The binder covers a patch near the C terminus of a bacterial glutaredoxin family protein, made up of an acidic helix, the tail that follows it, and a neighbouring pocket lined by strand and N-terminal residues. All structures and binding effects described here are computed, and none has been measured.

Target sequence: MTDKPYTKLTVYSSTWCGDCRVAKKFLEEHGVDYELIEIDKDPAAAELLEAKTGKRGIPYFVLDDERWVRAYIPKQGFDREGMAELLGVEDS

Starting antibody Fv: VH: EVQLQESGPGLVKPSETLSLTCTVSGFSLEAASVSWVRQPPGKGLEWLGVMDPWDRASYNSVFKSRLTISKDNSKNQVSLKLSSVTAADTAVYYCARWYTSSGKFAYWGQGTLVTVSS VL: DIVLTQSPDSLAVSLGERATINCRASESLYSKGYNYLHWFQQKPGQPPKLLIYRASNRASGIPDRFSGSGSRTDFTLTISSLQAEDVAVYYCHQRLRPPYTFGGGTKVEIK

Computed backbone of the complex, before any changes:
């Protein structure tokens, strides 16, 4: 992947979410810039997440304020390989 | 568990369009690439194309004029259409997922035989 | 397009002996510290199975007798002690850039 098809990443997270901590570490390790939203501290953001996705499941990645992508696999945790592919980063 | 399953008609008439569906589970197409690969009987593997997480298709140049790959994220399906088929298009068709960033995992469907015959 | 040329087209090896399969790429597969060359095994009637990724790393569950080596344009798959269950066709595959091509395959048989 030589082209990055997005310009902005927002991460919906909470301060108590283990999968979210793994997701943030992954992004930081690969130098991916992101805006962080902690839904446990931002009730309006939690409501928007639920309105867009039908649930309050986290972590969620939002690309260019338009594309809402579930960044976890239920019962398995952070979708590391899916997010690496989506974001165009080399993961080892 | 990651699974991929090909489905579609096993017999297609010459000059018509071959149409196949890959149904996936255990991952989301919003975050994964799915490739189509075929294998004519007794011959090697031919990569046909890929659908990426960004809804972009890339095609093998040999097939590009006849080939369309599309997807429906809500149904977990990736579709293949190959137009104007001939006997040379008789093959086992596979859908597969593998990770370009690491290359550590590769998942294949069981394949479906499509025969092009009158 | 990147062409992968495998040799030999077929080989017969006695049980317990070494099998060596070569793959040559028409251009370097080395980029960003890695060689984007992978090896697949395909047994009769089955889909391909990943053996080696990035030239030299065994995929999960692959026995130690399988190893990969090489860099850039010249790659080798080695089976150090051939077992009966290793009768298969082996393909190299590149994922440096689309179209992601395969080698022509090498059929391995018991002598």
């Amino acid at each position: 992947m030589t082209d990055k098809p997005y310009t902005k990443l927002t991460v919906y997270s909470s301060t108590w979410c283990g999968d979210c901590r793994v997701a943030k570490k992954f992004l930081e390790e690969h130098g991916v810039d992101y805006e962080l939203i902690e839904i446990d501290k931002d009730p309006a953001a939690a409501e928007l997440l639920e309105a867009k996705t039908g649930k309050r499941g986290i972590p969620y990645f939002v690309l260019d304020d338009e594309r809402w992508v579930r960044a976890y696999i239920p019962k398995q945790g952070f979708d590391r390989e899916g997010m690496a592919e989506l974001l165009g980063v080399e993961d080892s | 568990e990651v699974q991929l399953q090909e489905s579609g008609p096993g017999l297609v008439k010459p000059s018509e369009t071959l149409s196949l569906t890959c149904t996936v589970s255990g991952f989301s197409l919003e975050a994964a690439s799915v490739s189509w690969v075929r294998q004519p009987p007794g011959k090697g593997l031919e990569w046909l194309g890929v659908m990426d997480p960004w809804d972009r298709a890339s095609y093998n140049s040999v097939f590009k004029s006849r080939l369309t790959i599309s997807k429906d994220n809500s149904k977990n399906q990736v579709s293949l259409k190959l137009s104007s088929v001939t006997a040379a298009d008789t093959a086992v068709y596979y859908c597969a997922r593998w990770y370009t960033s690491s290359g550590k995992f590769a998942y294949w469907g069981q394949g479906t035989l499509v025969t092009v015959s009158s | 397009d990147i062409v992968l040329t495998q040799s030999p087209d077929s080989l017969a090896v006695s049980l317990g002996e070494r099998a060596t399969i070569n793959c040559r790429a028409s251009e370097s597969l080395y980029s960003k510290g890695y060689n984007y060359l992978h090896w697949f095994q395909q047994k009769p009637g089955q889909p391909p199975k990943l053996l080696i990724y990035r030239a030299s790393n065994r995929a999960s569950g692959i026995p130690d007798r399988f190893s990969g080596s090489g860099s850039r344009t010249d790659f080798t798959l080695t089976i150090s002690s051939l077992q009966a269950e290793d009768v298969a066709v082996y393909y190299c595959h590149q994922r440096l850039r689309p179209p992601y091509t395969f080698g022509g395959g090498t059929k391995v048989e018991i002598k």

Numbering is sequential along each chain. Binder residues are marked heavy or light, and all others belong to the target. Each variant is built on and compared with the reference, the best design up to that point.

## Variant 1: heavy Ser33Asp

Heavy Ser33, in CDR-H1, hydrogen-bonds to Glu85 on the target helix. Compared with the reference, Ser33Asp produces looser predicted binding. The variant has no reliable pose, but placing one carboxylate beside another is a plausible cause.

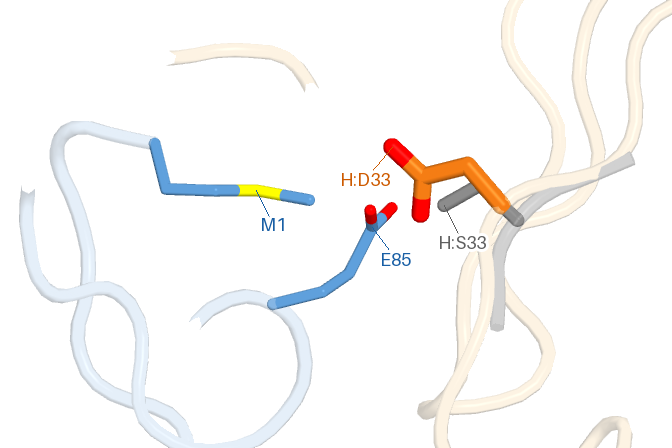
Heavy Ser33Asp laid onto the reference pose near Met1 and Glu85, with the old side chain gray, the new one orange and target residues blue. Dashes in these pictures mark polar contacts in a single prediction; some don't hold up in repeat predictions, and the text doesn't count them.

## Variant 2: heavy Glu30Thr/Asp52Glu/Pro53Lys/Tyr99Phe

Heavy Glu30 and Pro53 hydrogen-bond to Arg67 through their backbones, and Pro53 also rests on Glu85 and Leu86. Heavy Tyr99 lies against Glu81, while heavy Asp52 has no lasting contact. The variant shows reduced binding in the model. Its placement is uncertain, and no single mutation can be blamed.

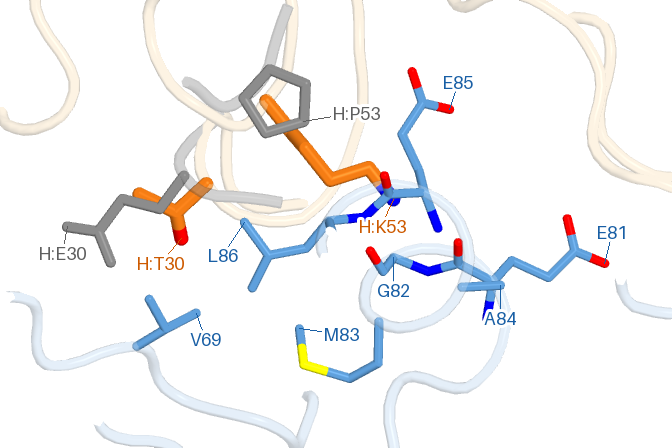
Heavy Pro53Lys and Glu30Thr laid onto the reference pose, with Val69 and Glu81 through Leu86.

## Variant 3: light Tyr36Arg

Light Tyr36, in CDR-L1, lies against Glu90 in the target's tail and hydrogen-bonds to it. Carrying Tyr36Arg, the binder is predicted to be much stronger, and it becomes the reference. Arginine forms a salt bridge with Glu90, which already pairs with light Arg54. The added charge complementarity appears to outweigh the loss of packing between heavy Phe105 and Glu81.

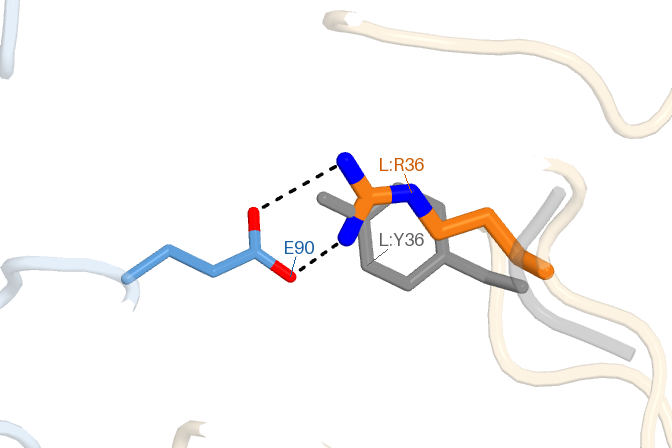
Light Tyr36Arg beside Glu90.

## Variant 4: heavy Ala32Asp/Ser101Tyr/Phe105Ile, light Arg36Lys

Heavy Ala32 and Phe105 graze Glu85 and Glu81, respectively. Heavy Ser101 sits against Ala84, and light Arg36 pairs with Glu90. Together the mutations produce far looser predicted binding. No dependable pose emerges. An aspartate near Glu85 or a bulky ring against the helix could be responsible, but neither is tested alone.

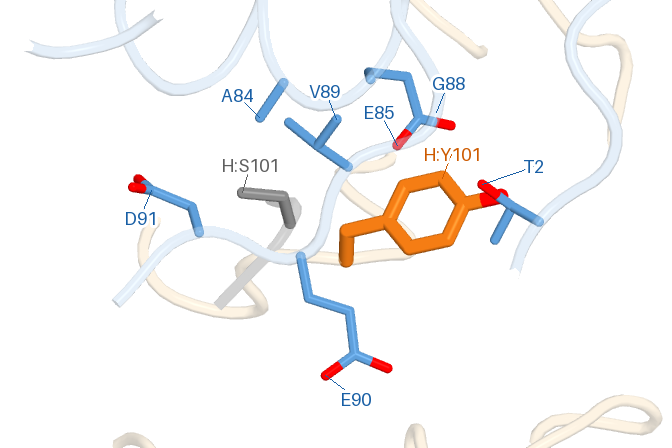
Heavy Ser101Tyr with target residues including Ala84, Glu85, Glu90 and Asp91.

## Variant 5: heavy Thr100Leu

Heavy Thr100, in CDR-H3, makes no persistent contact with the target. The Thr100Leu variant shows reduced computed binding. Leucine reaches Met1 and Glu85, and its backbone hydrogen-bonds to Glu85, so the contacts do not explain the decline.

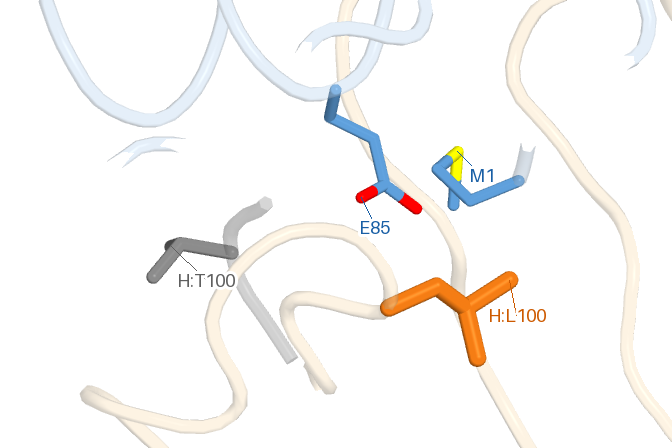
Heavy Thr100Leu with Met1 and Glu85, the old binder laid onto the new pose.

## Variant 6: heavy Phe27Glu/Ser101Gly/Ser102Thr, light Arg54Glu

Heavy Phe27 brushes Ile73, and heavy Ser101 and Ser102 contact Ala84 and Asp91, respectively. Light Arg54, in CDR-L2, forms a salt bridge with Glu90 and a hydrogen bond to the Asp91 backbone. With these mutations, the binder is expected to be much weaker than the reference. The model cannot place it with confidence. Charge reversal next to Glu90 is a natural suspect, although the other changes may contribute.

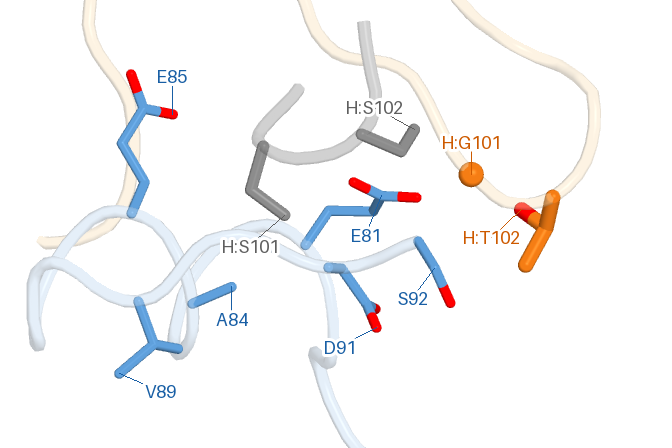
Heavy Ser101Gly and Ser102Thr laid onto the reference pose, with target residues including Ala84, Glu85 and Asp91.

## Variant 7: heavy Ala31Tyr

Heavy Ala31, in CDR-H1, sits against Gly82 of the helix. Compared with the reference, Ala31Tyr produces far looser predicted binding. The pose is unresolved. Glycine lets the binder approach the helix closely, and the space probably cannot hold a tyrosine ring.

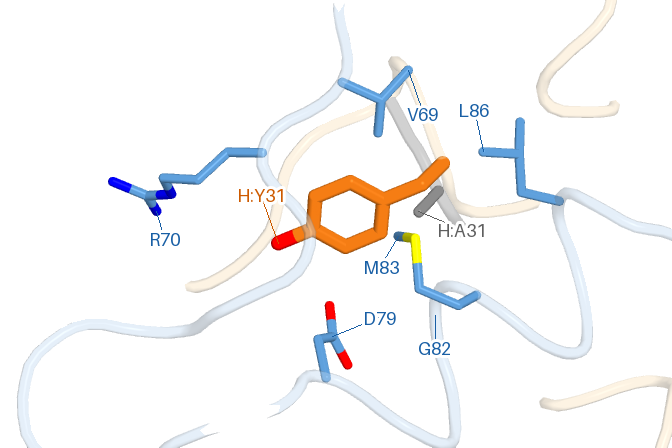
Heavy Ala31Tyr with target residues including Val69, Gly82, Met83 and Leu86.

## Variant 8: heavy Glu30Gln/Ser33Asp/Pro53Arg, light Arg36Lys

The backbones of heavy Glu30 and Pro53 bond to Arg67, and the proline also contacts Glu85 and Leu86. Heavy Ser33 bonds to Glu85 through both side chain and backbone, and light Arg36 pairs with Glu90. The variant shows greatly reduced binding in the model, with no settled pose. Ser33Asp is already unfavorable alone, and an arginine at heavy position 53 may additionally repel Arg67.

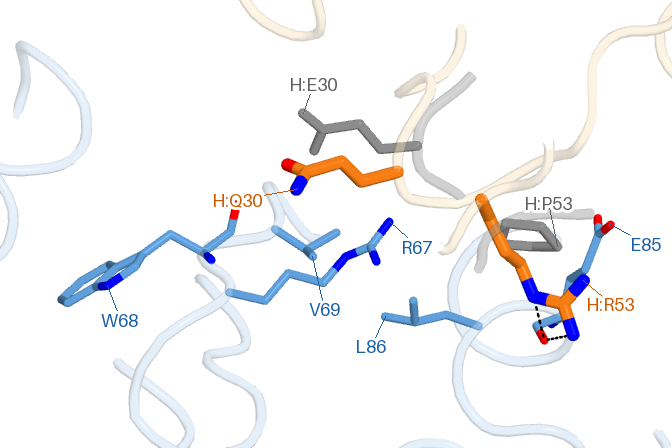
Heavy Pro53Arg and Glu30Gln with Arg67, Trp68, Val69, Glu85 and Leu86.

## Variant 9: heavy Trp54Phe

Heavy Trp54, in CDR-H2, fills the pocket formed by Pro5, Tyr6, Leu63, Arg67 and Leu86, and hydrogen-bonds to the Leu86 backbone. Carrying Trp54Phe, the binder is predicted to be much weaker. No trustworthy pose remains. Phenylalanine is smaller and lacks the indole NH, which suggests that the pocket needs more than an aromatic ring.

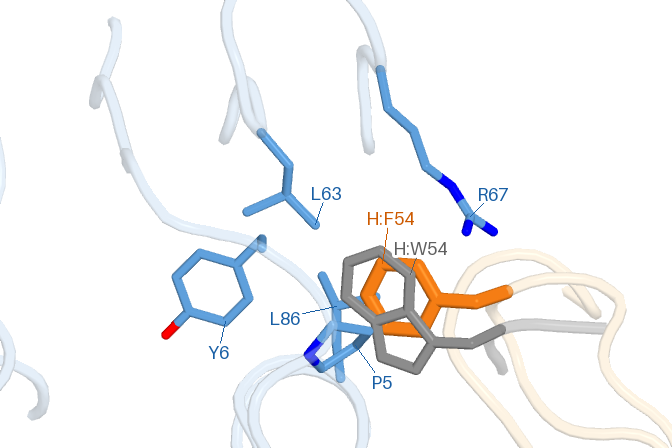
Heavy Trp54Phe with Pro5, Tyr6, Leu63, Arg67 and Leu86.

## Variant 10: heavy Ser101Asp

Heavy Ser101, in CDR-H3, rests on Ala84. Compared with the reference, Ser101Asp produces looser modelled binding. The aspartate lies close to Glu90, and light Tyr34 loses its contact with that glutamate. Repulsion between like charges is the likely cause.

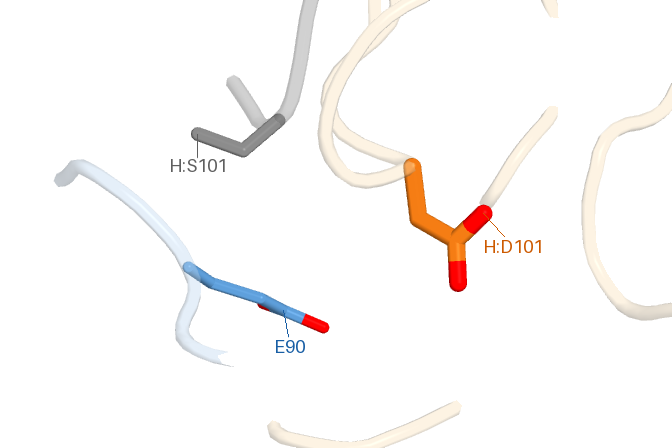
Heavy Ser101Asp near Glu90, the old binder laid onto the new pose.

## Variant 11: heavy Arg97Tyr

Heavy Arg97, at the base of CDR-H3, forms a salt bridge with Glu85. The Arg97Tyr variant shows reduced predicted binding. Tyrosine only grazes Glu81, and the backbone bond from heavy Ser33 to Glu85 disappears. The acidic helix appears to favor a positive partner here.

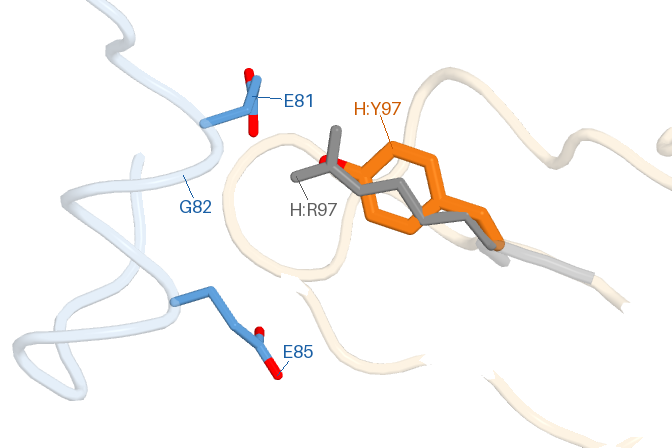
Heavy Arg97Tyr with Glu81, Gly82 and Glu85.

## Variant 12: heavy Ser28Gly/Pro53Lys/Ser102Tyr, light Arg54Lys

Heavy Ser28 lightly touches Asp79, and heavy Ser102 contacts Asp91. Heavy Pro53 engages Arg67, Glu85 and Leu86, while light Arg54 holds Glu90 and the Asp91 backbone. With these mutations, the binder is expected to be much weaker than the reference. It has no well-defined pose, so the cause is open. As in variants 2 and 8, a flexible, basic residue replaces the rigid proline near Arg67, but never in isolation.

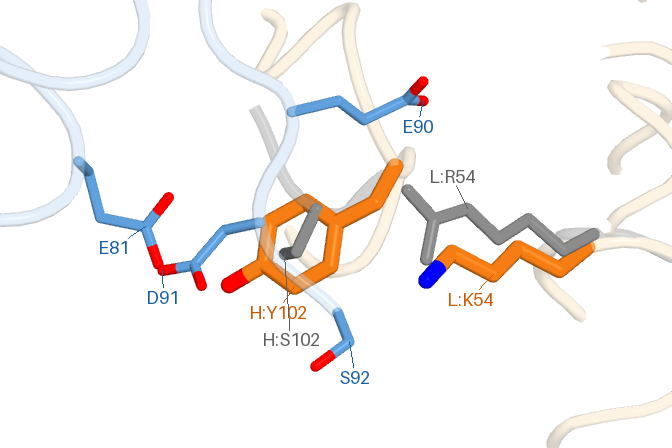
Heavy Ser102Tyr and light Arg54Lys laid onto the reference pose, with Glu81, Glu90, Asp91 and Ser92.

## Variant 13: heavy Ser102Leu

Heavy Ser102, in CDR-H3, lies against Asp91. Compared with the reference, Ser102Leu produces looser computed binding. Leucine keeps that contact and also reaches Glu81. The extra contact may bring no benefit because a hydrocarbon side chain shields these carboxylates from water without offering them hydrogen bonds.

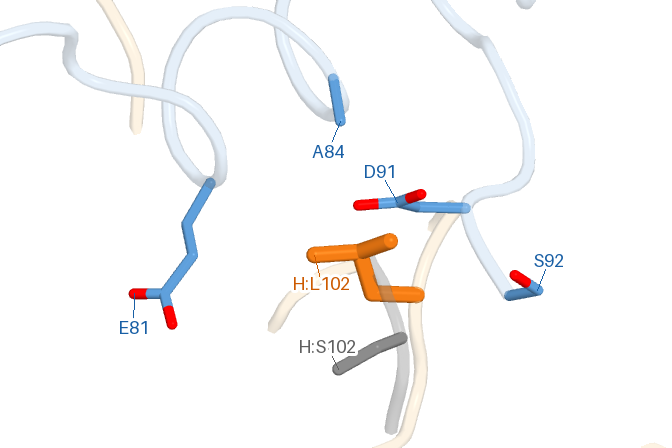
Heavy Ser102Leu with Glu81, Ala84, Asp91 and Ser92.

## Variant 14: heavy Tyr99Ser

Heavy Tyr99, in CDR-H3, now makes only glancing contact with Glu85. The Tyr99Ser variant shows improved predicted binding and becomes the reference. The new serine hydrogen-bonds to Glu81, as does heavy Ser101. Heavy Thr100 settles against Glu85 and heavy Phe105 against Glu81, while light Tyr34 leaves Glu90. Removing the ring probably lets the loop fit the helix more closely.

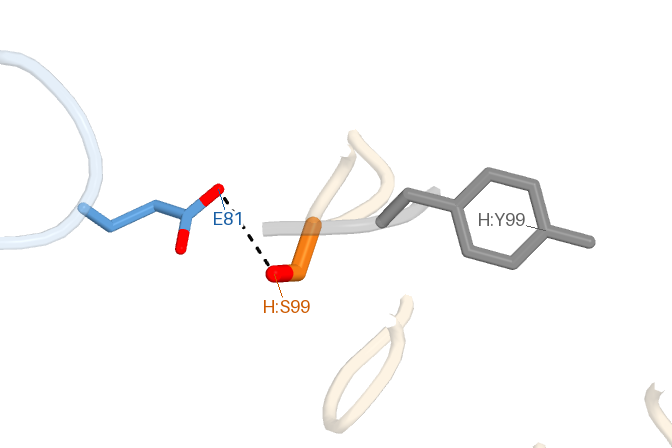
Heavy Tyr99Ser beside Glu81.

## Variant 15: heavy Thr100Leu

In the new reference, heavy Thr100 lies against Glu85 and hydrogen-bonds to it, while its backbone bonds to Glu81. Carrying Thr100Leu, the binder is predicted to be much weaker. Leucine retains only the packing on Glu85. Heavy Ser101 loses a backbone-to-backbone bond with Asp91, although heavy Lys104 gains a bond to the Ser92 backbone. The lost polar contacts may explain why the penalty is larger in this setting than in variant 5.

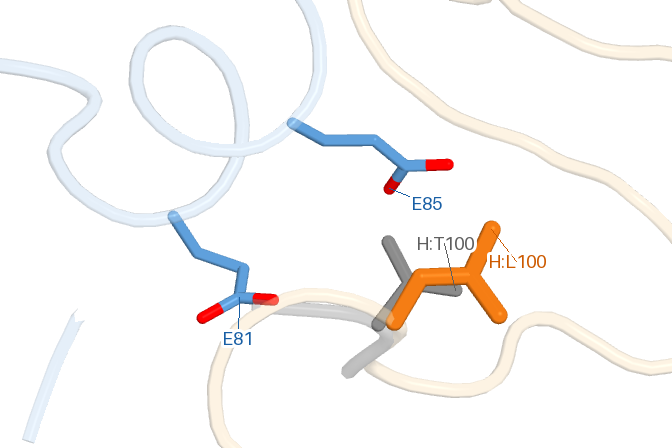
Heavy Thr100Leu with Glu81 and Glu85.

## Variant 16: light Arg36Leu

Light Arg36 forms a salt bridge with Glu90. Compared with the reference, Arg36Leu produces far looser modelled binding. Leucine finds no stable contact, and new contacts from heavy Ser101 to Ala84 and heavy Lys104 to Ser92 do not compensate. Together with variant 3, this points to positive charge as the useful property here.

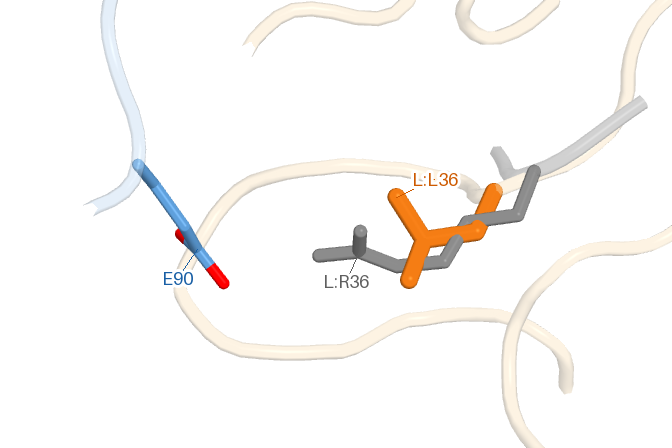
Light Arg36Leu near Glu90.

## Variant 17: heavy Ala31Val/Ala32Phe/Thr100Leu, light Arg36Lys

Heavy Ala31 rests on Gly82, and heavy Ala32 grazes Glu85. Heavy Thr100 bonds to Glu81 and Glu85, and light Arg36 pairs with Glu90. The variant shows improved predicted binding and becomes the reference.

Heavy Val31 contacts Gly82 and Met83, and heavy Phe32 spreads over Glu81, Gly82 and Glu85. Heavy Leu100 bonds to Glu85 through its backbone, and light Lys36 preserves the Glu90 salt bridge. Heavy Arg97 gains a salt bridge with Glu81, and heavy Ser101 gains packing on Ala84 and a backbone bond to Glu85. Heavy Ser33 and Pro53 both lose contact with Glu85.

Fuller coverage of the helix by CDR-H1 may underlie the gain, but no mutation can be credited individually. Thr100Leu is unfavorable both times it is tested alone, so it is either a cost that the others outweigh or a change whose effect depends on its neighbours.

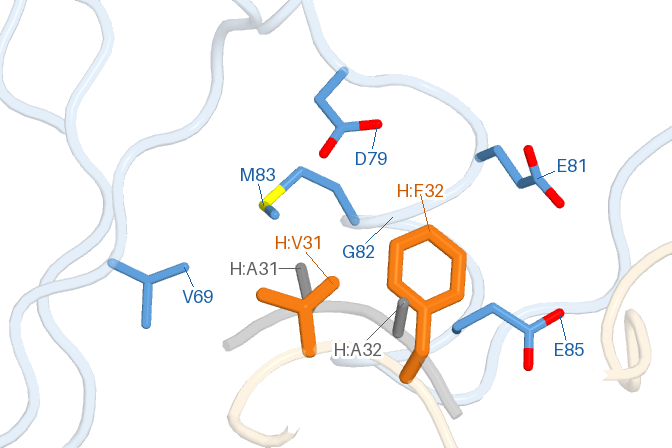
Heavy Ala31Val and Ala32Phe with target residues including Glu81, Gly82, Met83 and Glu85.

## The resulting design

Variant 17 is the best design overall. It carries heavy Ala31Val/Ala32Phe/Tyr99Ser/Thr100Leu and light Tyr36Lys. Its interface is modelled with confidence, and its predicted binding is far better than that of the starting antibody.

Final sequence: VH: EVQLQESGPGLVKPSETLSLTCTVSGFSLEVFSVSWVRQPPGKGLEWLGVMDPWDRASYNSVFKSRLTISKDNSKNQVSLKLSSVTAADTAVYYCARWSLSSGKFAYWGQGTLVTVSS VL: DIVLTQSPDSLAVSLGERATINCRASESLYSKGYNKLHWFQQKPGQPPKLLIYRASNRASGIPDRFSGSGSRTDFTLTISSLQAEDVAVYYCHQRLRPPYTFGGGTKVEIK

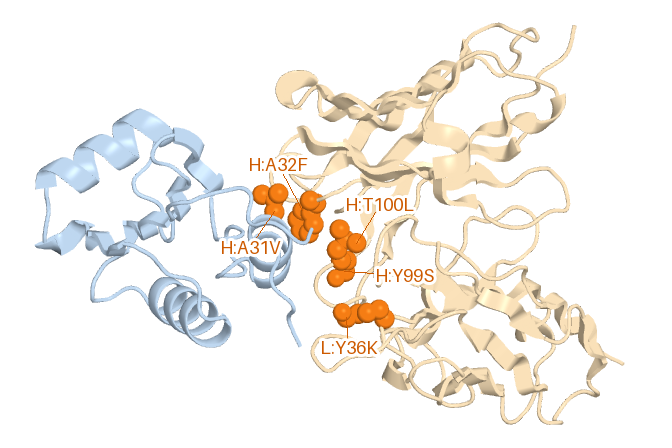
The final complex, with the target pale blue, the binder pale orange and side chains that differ from the start as orange spheres.

## What the target wants from a binder

The predictions favor tryptophan at heavy position 54, filling the pocket around Leu63 and Leu86, with the backbones of heavy Glu30 and Pro53 holding Arg67. They also favor positive charges facing the glutamates. Heavy Arg97 engages Glu81 or Glu85, while light Arg54 and a basic residue at light position 36 engage Glu90. Arginine has direct support at position 36, and lysine keeps the salt bridge in the final combination.

Along the helix, the models favor serine at heavy positions 99, 101 and 102, where a small polar side chain suits the nearby carboxylates. Valine and phenylalanine at heavy positions 31 and 32 cover the area around Gly82, although they are supported only as part of a combination. At heavy position 100, threonine is preferred to leucine when nothing else changes.

The predictions argue against aspartate at heavy positions 33 and 101, tyrosine at heavy position 31, and shrinking heavy Trp54 to phenylalanine. They also disfavor giving up a salt bridge or adding lone leucines among the acidic residues, even where these make more contact.